User: The target is an HTH-type transcriptional regulator from Methanococcus aeolicus: MELHNNITKNELKEKDNKMKEEINEEMKKTIIELFSKISKIHGLSKSVGEVYGCIYASHNPLCIDDIMEELGISRGNVSMNLNKLEKLGFIKKVWVKGERKQYYEPLCGFSSILDIVGHKHALFLDASTKLRELNEKSNGENELILDKLQNLEKMEKLLKKILVTIKEINKNSNSGCSKTFCEHNNDNEKPD

The starting design is a 63-residue minibinder: NKEEIQKEFNEVFEEMEKLIDEIQKVREKLKKNPGNKELKIKLFMLVMKLMIKLVRLEEILFQ

Backbone model:
């Protein structure tokens, strides 16, 4: 009489799958709310946090319509926040085979931020070095050079601090692909 | 109005230095508890805030 056991196993498997999907949806809503509240606490709009939270919590890349459906906000709001997040290096555009819509996923680790900050640092270092030389040639008498040099040197030092800090966050990462921070790995299985 | 621009630059610059210090504190907490999702999210949001302020600081600089 093993047929009854086989039917019961199939029903339990379907119940387990539905429960798993419900838990994933509640986890997604929890993460979105967390990012929304943290964003507001730090003086960012809740929309920036909500849009990133959707993308962060998703197992799959999302398009604008997916985010609109989840958050109930306008296309313009979603598009503006996606552009902001992409320019800052927190998400990237991805091509999904067979899809005409533009999709987005989170960047793994802060590698794109390292590239952006590293490039900016090199530019400000070059500019401040050149102005320092010009300041010496003018014997420190050019007020415009002095004014600009002070702020450019502050920018160079700040960009260097950011670069070092982000490198320190990333140096323990071994994950090649993750929707979470590489130091995190909670959502990725680690091989031993 | 140059004085107000310089004052705003200095304020954003100081806020960013404080953010870097806070990021380092959260990073140290994460080293002690690497599976903490709330700290990972906090770290990410602080880095996001830092990058947004960097854009603002650049805007002020190039006015």
């Amino acid at each position: 009489m093993e047929l009854h056991n086989n039917i019961t196993k199939n029903e339990l498997k379907e119940k387990d799958n539905k429960m798993k999907e419900e838990i994933n949806e509640e986890m997604k809503k929890t993460i979105i709310e967390l990012f929304s509240k943290i964003s507001k606490i730090h003086g960012l709009s809740k929309s920036v946090g909500e849009v990133y939270g959707c993308i962060y919590a998703s197992h799959n890349p999302l398009c604008i319509d997916d985010i609109m459906e989840e958050l109930g906000i306008s296309r313009g709001n979603v598009s503006m926040n996606l552009n902001k997040l992409e320019k800052l290096g927190f998400i990237k555009k991805v091509w999904v085979k067979g899809e005409r819509k533009q999709y987005y996923e989170p960047l793994c680790g802060f590698s794109s931020i390292l590239d952006i900050v590293g490039h900016k640092h090199a530019l400000f270092l070059d500019a401040s070095t050149k102005l320092r030389e010009l300041n010496e040639k003018s014997n420190g008498e050019n007020e415009l050079i002095l004014d600009k040099l002070q702020n450019l040197e502050k920018m160079e030092k700040l960009l260097k601090k950011i670069l070092v800090t982000i490198k320190e966050i990333n140096k323990n990462s071994n994950s090649g692909c993750s929707k979470t921070f590489c130091e995190h790995n909670n959502d990725n299985e680690k091989p031993d | 109005n140059k004085e107000e621009i310089q004052k705003e630059f200095n304020e954003v610059f100081e806020e960013m230095e404080k953010l870097i210090d806070e990021i380092q504190k959260v990073r140290e907490k994460l080293k002690k508890n690497p599976g903490n999702k709330e700290l990972k999210i906090k770290l990410f949001m602080l880095v996001m805030k830092l990058m947004i302020k960097l854009v603002r600081l650049e805007e002020i600089l190039f006015q």

Where does it sit?

Expert: Binder helix 1 follows the target helix from N151 to I169. Helix 2 lies across a largely hydrophobic surface that includes target F35, Y52, F90, F110 and F124. All structures and outcomes here are computed predictions, not measurements.

User: Take binder substitutions F13W, I41R, F44L and L50M. F13 touches target K154 and L158, I41 touches Y56, F44 meets F35, Y52 and F110, and L50 meets I162. Is this variant a stronger or weaker candidate?

Expert: Neither; it is predicted to be equivalent. Binder W13 keeps the same partners, R41 has no steady contact, L44 retains only F110, and M50 adds target I166. The pose shifts, so new packing may offset the losses.

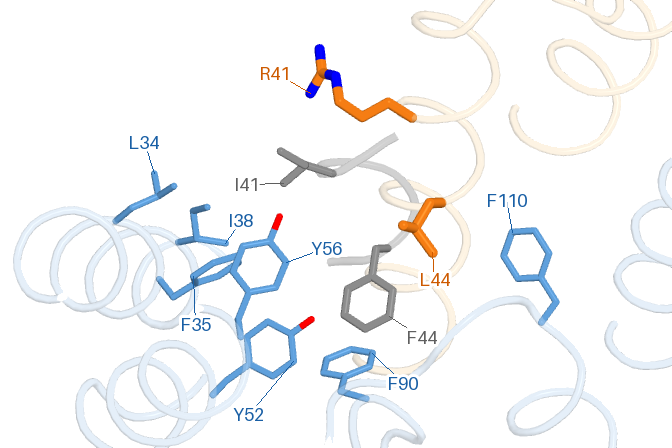
F44L and I41R near target F35, Y52, Y56 and F110, with old side chains gray, new ones orange and target residues blue. Only one of the repeated predictions is pictured each time, with dashes for its possible hydrogen bonds; some don't hold up in repeat predictions, and the text doesn't count them.

User: Does Q6R, Q24E, F44L and L54F gain or lose affinity? Besides F44's aromatic contacts, Q6 hydrogen-bonds to target N151, Q24 to T165 and E168, and L54 rests on L159.

Expert: Neither, in the predictions. R6 pairs with target D147 and F54 spreads over M155, L158 and L159, but E24 loses its hydrogen bonds. Leucine at binder 44 meets target F35, Y56 and F110, suggesting that this position need not be aromatic.

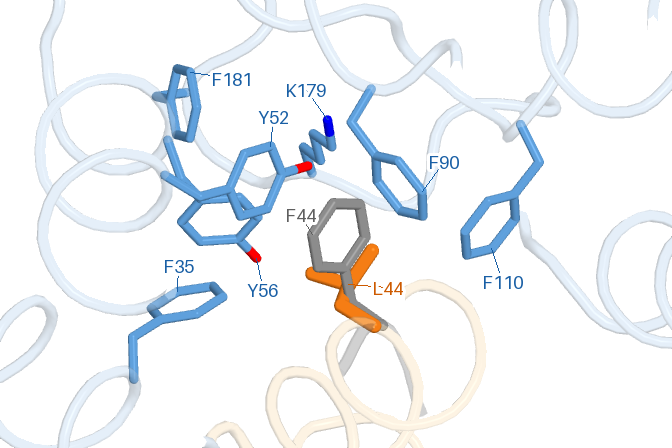
F44L among target F35, Y52, Y56 and F110.

User: R27 forms a salt bridge with target E168 and touches I169, I52 touches target L44, L57 meets M155, and L61 meets F124 and N151. What do R27E, I52L, L57V and L61F do to affinity?

Expert: They leave predicted affinity about level. F61 adds target L152 and M155, L52 adds H42, and V57 keeps M155. E27 hydrogen-bonds to target N172 but sits near the like-charged E168, which may cancel any benefit.

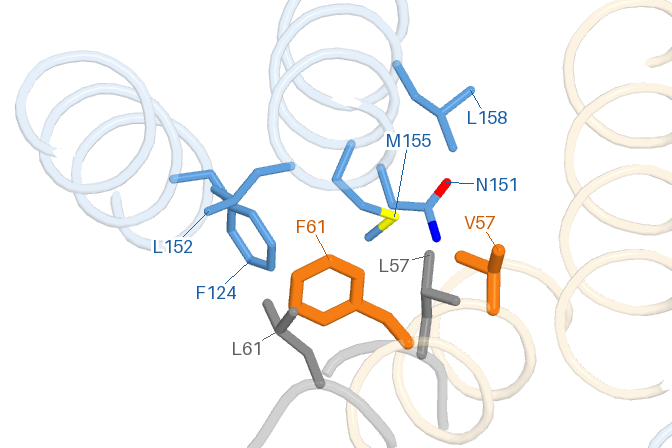
L61F and L57V beside target F124, N151, L152 and M155.

User: How would K40A, V47I, L61F and F62W fare? K40 grazes target E183, V47 sits on F110 and I166, and L61 and F62 both touch F124.

Expert: Likely on par with the running best. F61 again broadens its contacts, but W62 only brushes target F124, I47 trades I166 for I169, and A40 has no steady partner. Extra bulk alone seems insufficient.

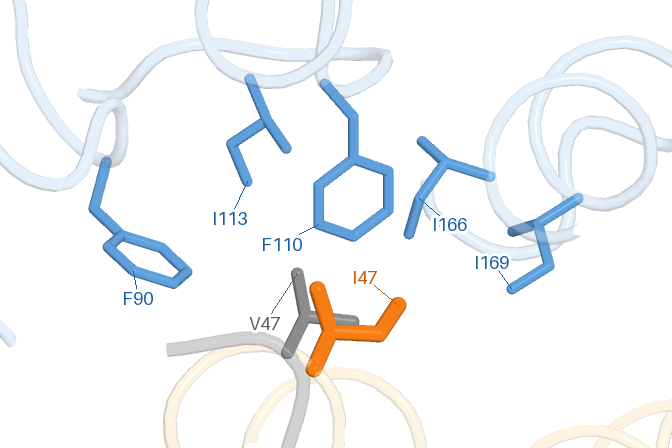
V47I near target F110, I166 and I169.

User: Stronger or weaker with E17L, R27H, K40A and I41L? These replace salt bridges to target K161 and E168, a glancing contact with E183, and packing on Y56, respectively.

Expert: The prediction is about equal. L41 settles against target L34, F35 and I38, H27 hydrogen-bonds to N172, L17 leans on K161, and A40 skims F181. These contacts may just balance the lost salt bridges.

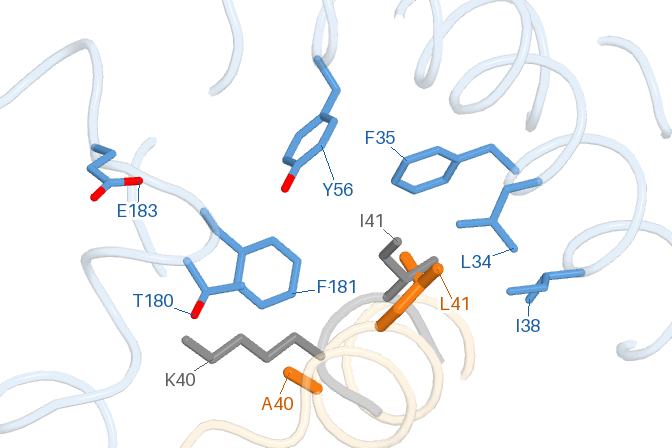
I41L and K40A near target L34, F35, I38 and F181.

User: M16 touches target L158, I20 touches K161, K40 grazes E183, and I52 touches target L44. Is affinity gained or lost with M16I, I20V, K40A and I52F?

Expert: No real change is predicted. F52 lies among target L44, V48, K84 and L88, I16 keeps L158, and V20 adds T165. However, helix 1 loses polar links to target K154 and K161, possibly offsetting the fuller packing.

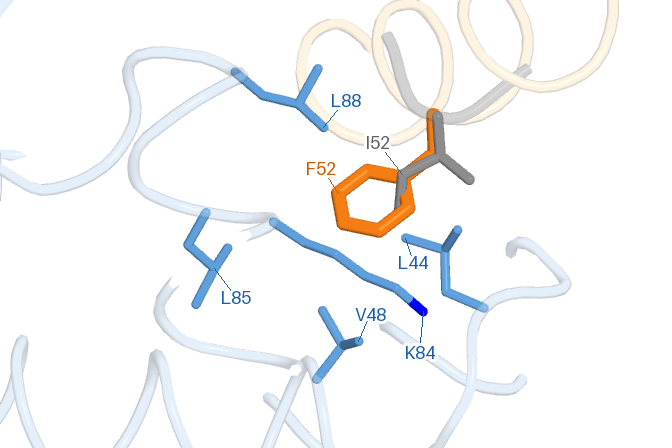
I52F against target L44, V48, K84 and L88.

User: What do Q24Y, R27K, L46F and L50M do? Q24 bonds to target T165 and E168, R27 pairs with E168, L46 has no steady partner, and L50 touches I162.

Expert: They leave predicted affinity alone, so the starting design is still the running best. K27 preserves the salt bridge, F46 reaches target H42, and M50 adds I166. Y24 replaces hydrogen bonds with packing on target T165, perhaps making the whole an even trade.

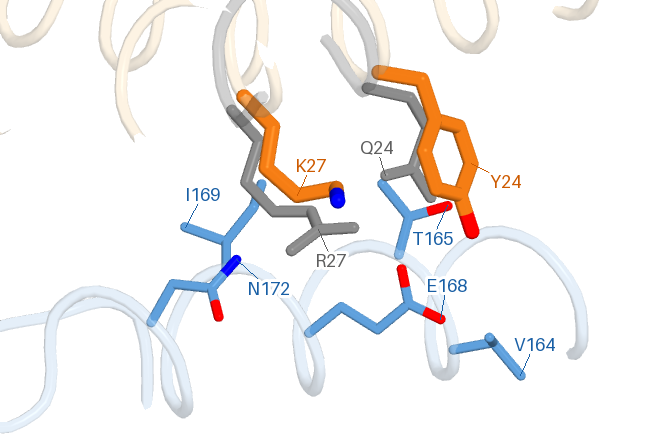
R27K and Q24Y beside target T165, E168 and I169.

User: How would R27H, I52F, V55E and L61F fare? R27 meets target E168 and I169, I52 meets target L44, V55 grazes L88, and L61 meets F124 and N151.

Expert: Likely better, and this becomes the running best. E55 forms salt bridges with target K84 and K87. F52 and F61 repeat their broader packing, while H27 stays on target E168 and I169 without a salt bridge. Only V55E has not already appeared in a level variant, so matching those lysines is a plausible explanation, though it may depend on the other substitutions.

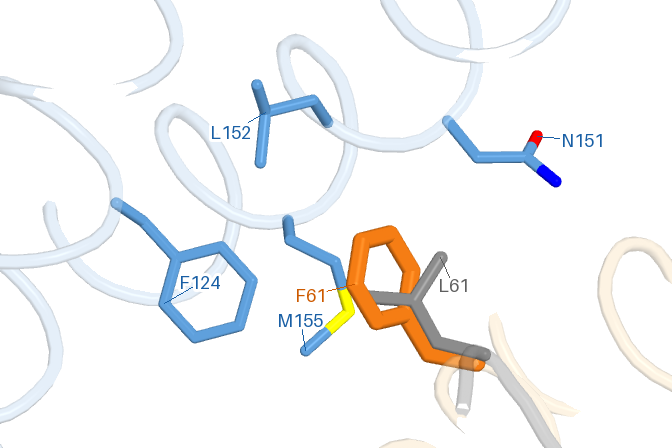
L61F against target F124, N151, L152 and M155.

User: In that design, I41 grazes target L34 and I38, F44 meets F35, Y52, F90 and F110, M48 meets target L44, Y52, L85 and F90, and F52 meets target L44, V48, K84 and L88. Stronger or weaker with I41M, F44H, M48K and F52I?

Expert: Weaker, the predictions suggest. K48 keeps only target F90, M41 has no steady contact, and I52 loses target V48 and K84. H44 hydrogen-bonds to the target backbone at G176 to S178, but that probably cannot repay putting polar groups into a hydrophobic patch.

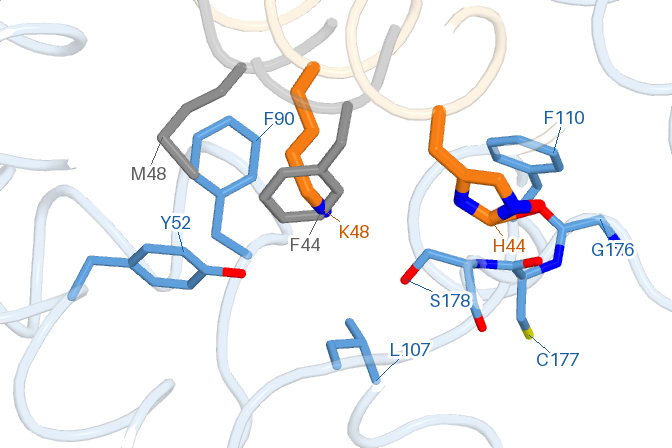
F44H and M48K near target F90, F110 and G176 to S178.

User: Do K40R, M48G, F52Y and L57N gain or lose affinity? M48 and F52 have those same partners, K40 grazes target F181, and L57 rests on M155.

Expert: They lose predicted affinity. All the new residues make only glancing contact, and binder E55 loses its bridge to target K84. Glycine removes the side chain at 48 and may loosen the helix, while tyrosine's hydroxyl may fit poorly where phenylalanine sat.

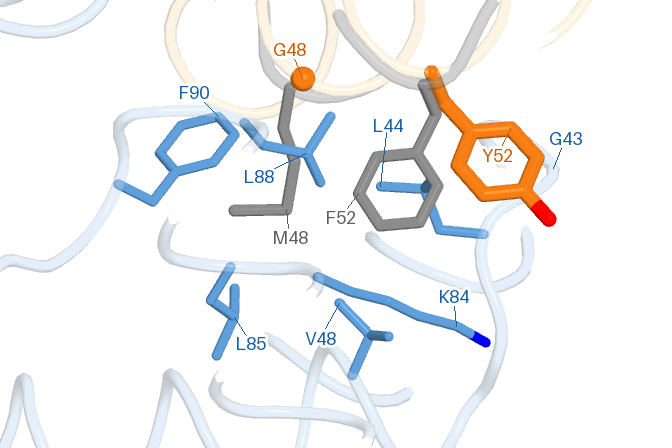
F52Y and M48G near target L44, V48, K84 and F90.

User: D21 pairs with target K161, K37 has no steady contact, L46 touches H42, and E58 pairs with K120. What do D21E, K37N, L46I and E58D do?

Expert: Predicted affinity hardly moves. D58 keeps the bridge to target K120 and I46 keeps H42, as suits such conservative changes. N37 remains unengaged, and E21 loses target K161 at no evident cost.

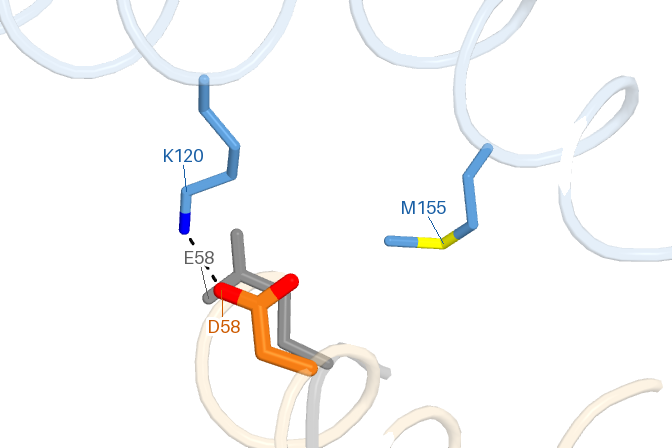
E58D beside target K120 and M155.

User: How would K31R, I41L, M45F and F62A fare? K31 grazes target N172, I41 grazes L34 and I38, M45 meets F35, I38, S39 and H42, and F62 touches F124.

Expert: Likely better, so it takes over as the running best. L41 packs against target L34, F35 and I38, and F45 presents a ring to methionine's former partners. R31 still only brushes target N172, and A62 gives up F124. Snugger packing around target F35 and I38 may explain the gain, but no substitution is isolated.

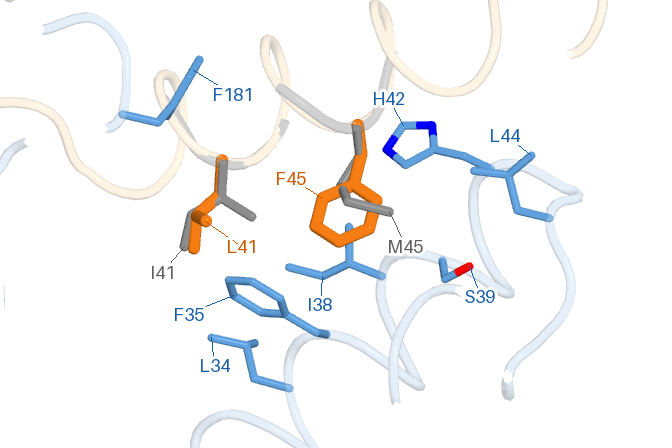
M45F and I41L against target L34, F35, I38, S39 and H42.

User: Now F13 touches target K154 and L158, H27 meets E168, I169 and N172, R31 grazes N172, and K40 has no steady partner. Stronger or weaker with F13H, H27Y, R31K and K40A?

Expert: Equivalent, by prediction. H13 keeps the same partners, Y27 hydrogen-bonds to target N172 and the E168 backbone, and K31 and A40 touch little or nothing. These positions seem tolerant.

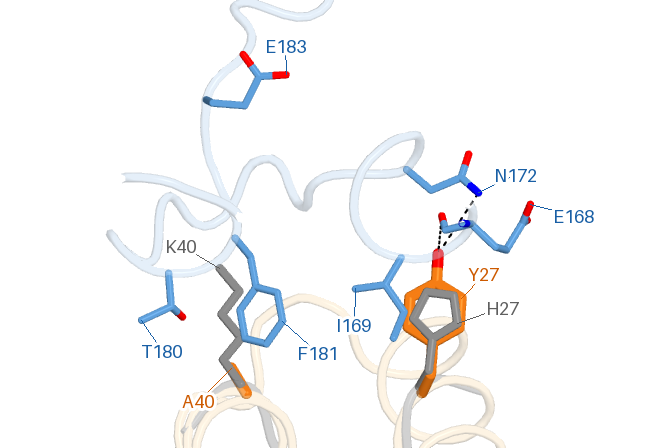
H27Y and K40A near target E168, I169, N172 and F181.

User: Is affinity gained or lost with H27N, M48V, K49N and F61L? H27 is as before, M48 meets target L44, L85 and F90, K49 bonds to the H42 backbone, and F61 meets F124, N151, L152 and M155.

Expert: A loss is predicted. N49 still bonds to target H42, but N27 keeps only I169, V48 of the binder keeps only F90, and L61 drops L152 and M155. Smaller side chains probably leave gaps in several places.

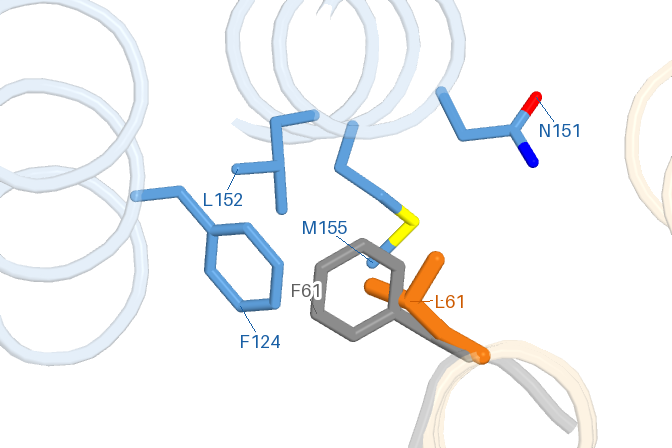
F61L beside target F124, N151, L152 and M155.

User: What do F13L, L46F, M48S and E58L do? F13 touches target K154 and L158, L46 touches H42, M48 meets target L44, L85 and F90, and E58 pairs with K120.

Expert: They reduce predicted affinity sharply. L13 keeps its partners, but S48 leaves methionine's pocket and F46 loses target H42. L58 packs on target K120, F124 and M155 without a salt bridge, and binder E55 loses target K84. Lost hydrophobic filling and charge pairing probably compound each other.

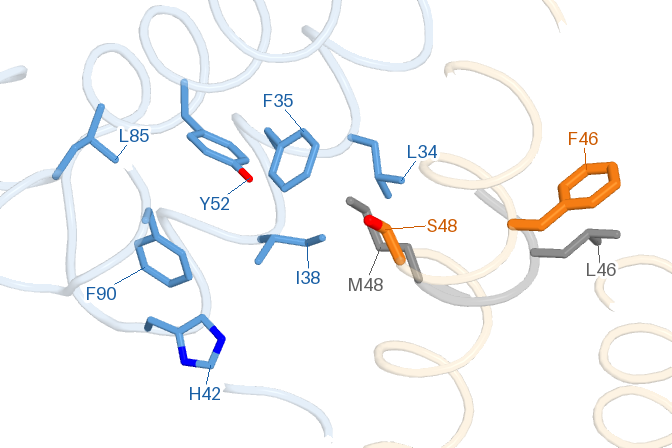
M48S and L46F near target F35, I38, H42 and F90.

User: How would R31K, K40E, L41Y and M48F fare? R31 grazes target N172, K40 has no steady contact, L41 meets L34, F35 and I38, and M48 sits in that pocket.

Expert: Likely worse. K31 and E40 engage little or nothing, and Y41 only skims target L34, F35 and Y56. F48 actually adds target V48 and Y52, so its contacts do not explain the decline. The rigid ring may fit awkwardly, or the lost packing at 41 may be responsible.

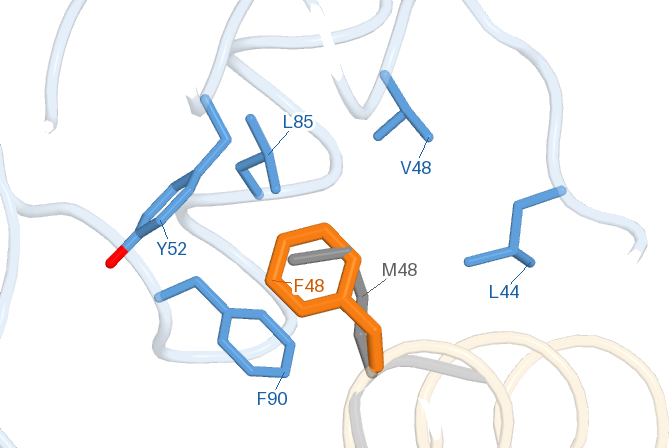
M48F among target L44, V48, Y52, L85 and F90.

User: Stronger or weaker with K40E, F44K, L46V and M48I? K40 is unengaged, F44 meets target Y52, F90 and F110, L46 touches H42, and M48 meets target L44, L85 and F90.

Expert: Weaker in the predictions. K44 keeps the same partners but brings a charge among aromatic rings, which may be costly. I48 trades target L85 for Y52, V46 nearly loses H42, and E40 remains unengaged.

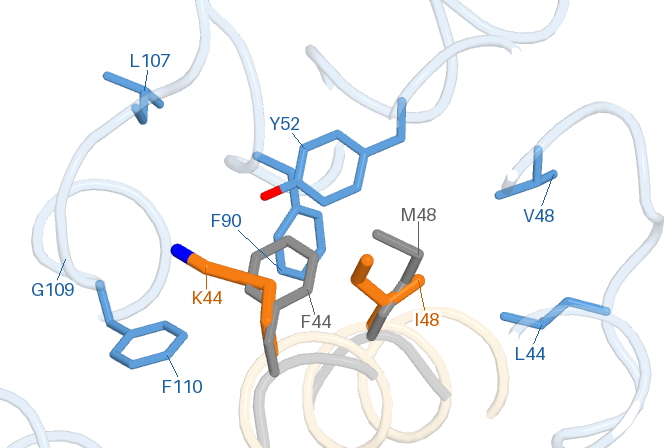
F44K and M48I near target L44, Y52, F90 and F110.

User: Which design is best overall?

Expert: The one combining R27H, I52F, V55E and L61F with K31R, I41L, M45F and F62A. It is predicted to be far better than the start, with a confidently modelled interface: NKEEIQKEFNEVFEEMEKLIDEIQKVHEKLRKNPGNKELKLKLFFLVMKLMFKLERLEEIFAQ

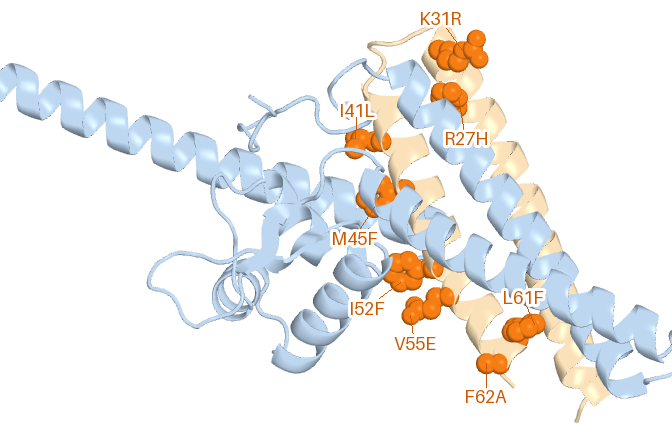
The final complex, with the target pale blue, the binder pale orange and side chains that differ from the start as orange spheres.

User: What does this target want from a binder?

Expert: The predictions favor a hydrophobic face on helix 2: leucine at 41 and phenylalanine at 45 against target F35 and I38, a nonpolar residue at 44 against F110, and phenylalanines at 52 and 61 by target L88 and F124. They favor methionine at 48, perhaps for its flexible reach toward target L85 and F90. Every variant replacing it is predicted to be worse, although each carries other substitutions too.

Beside that face, they favor acidic residues at binder 55, for target K84 and K87, and at 58, for K120. Helix 1 adds packing along target K154 to I169 and appears more forgiving, while binder 40 and 62 seem to contribute little. The predictions discourage charged or polar side chains at 44 and 48, tyrosine at 41 or 52, and shrinking the central hydrophobic residues, with the caution that all these preferences are inferred from grouped substitutions.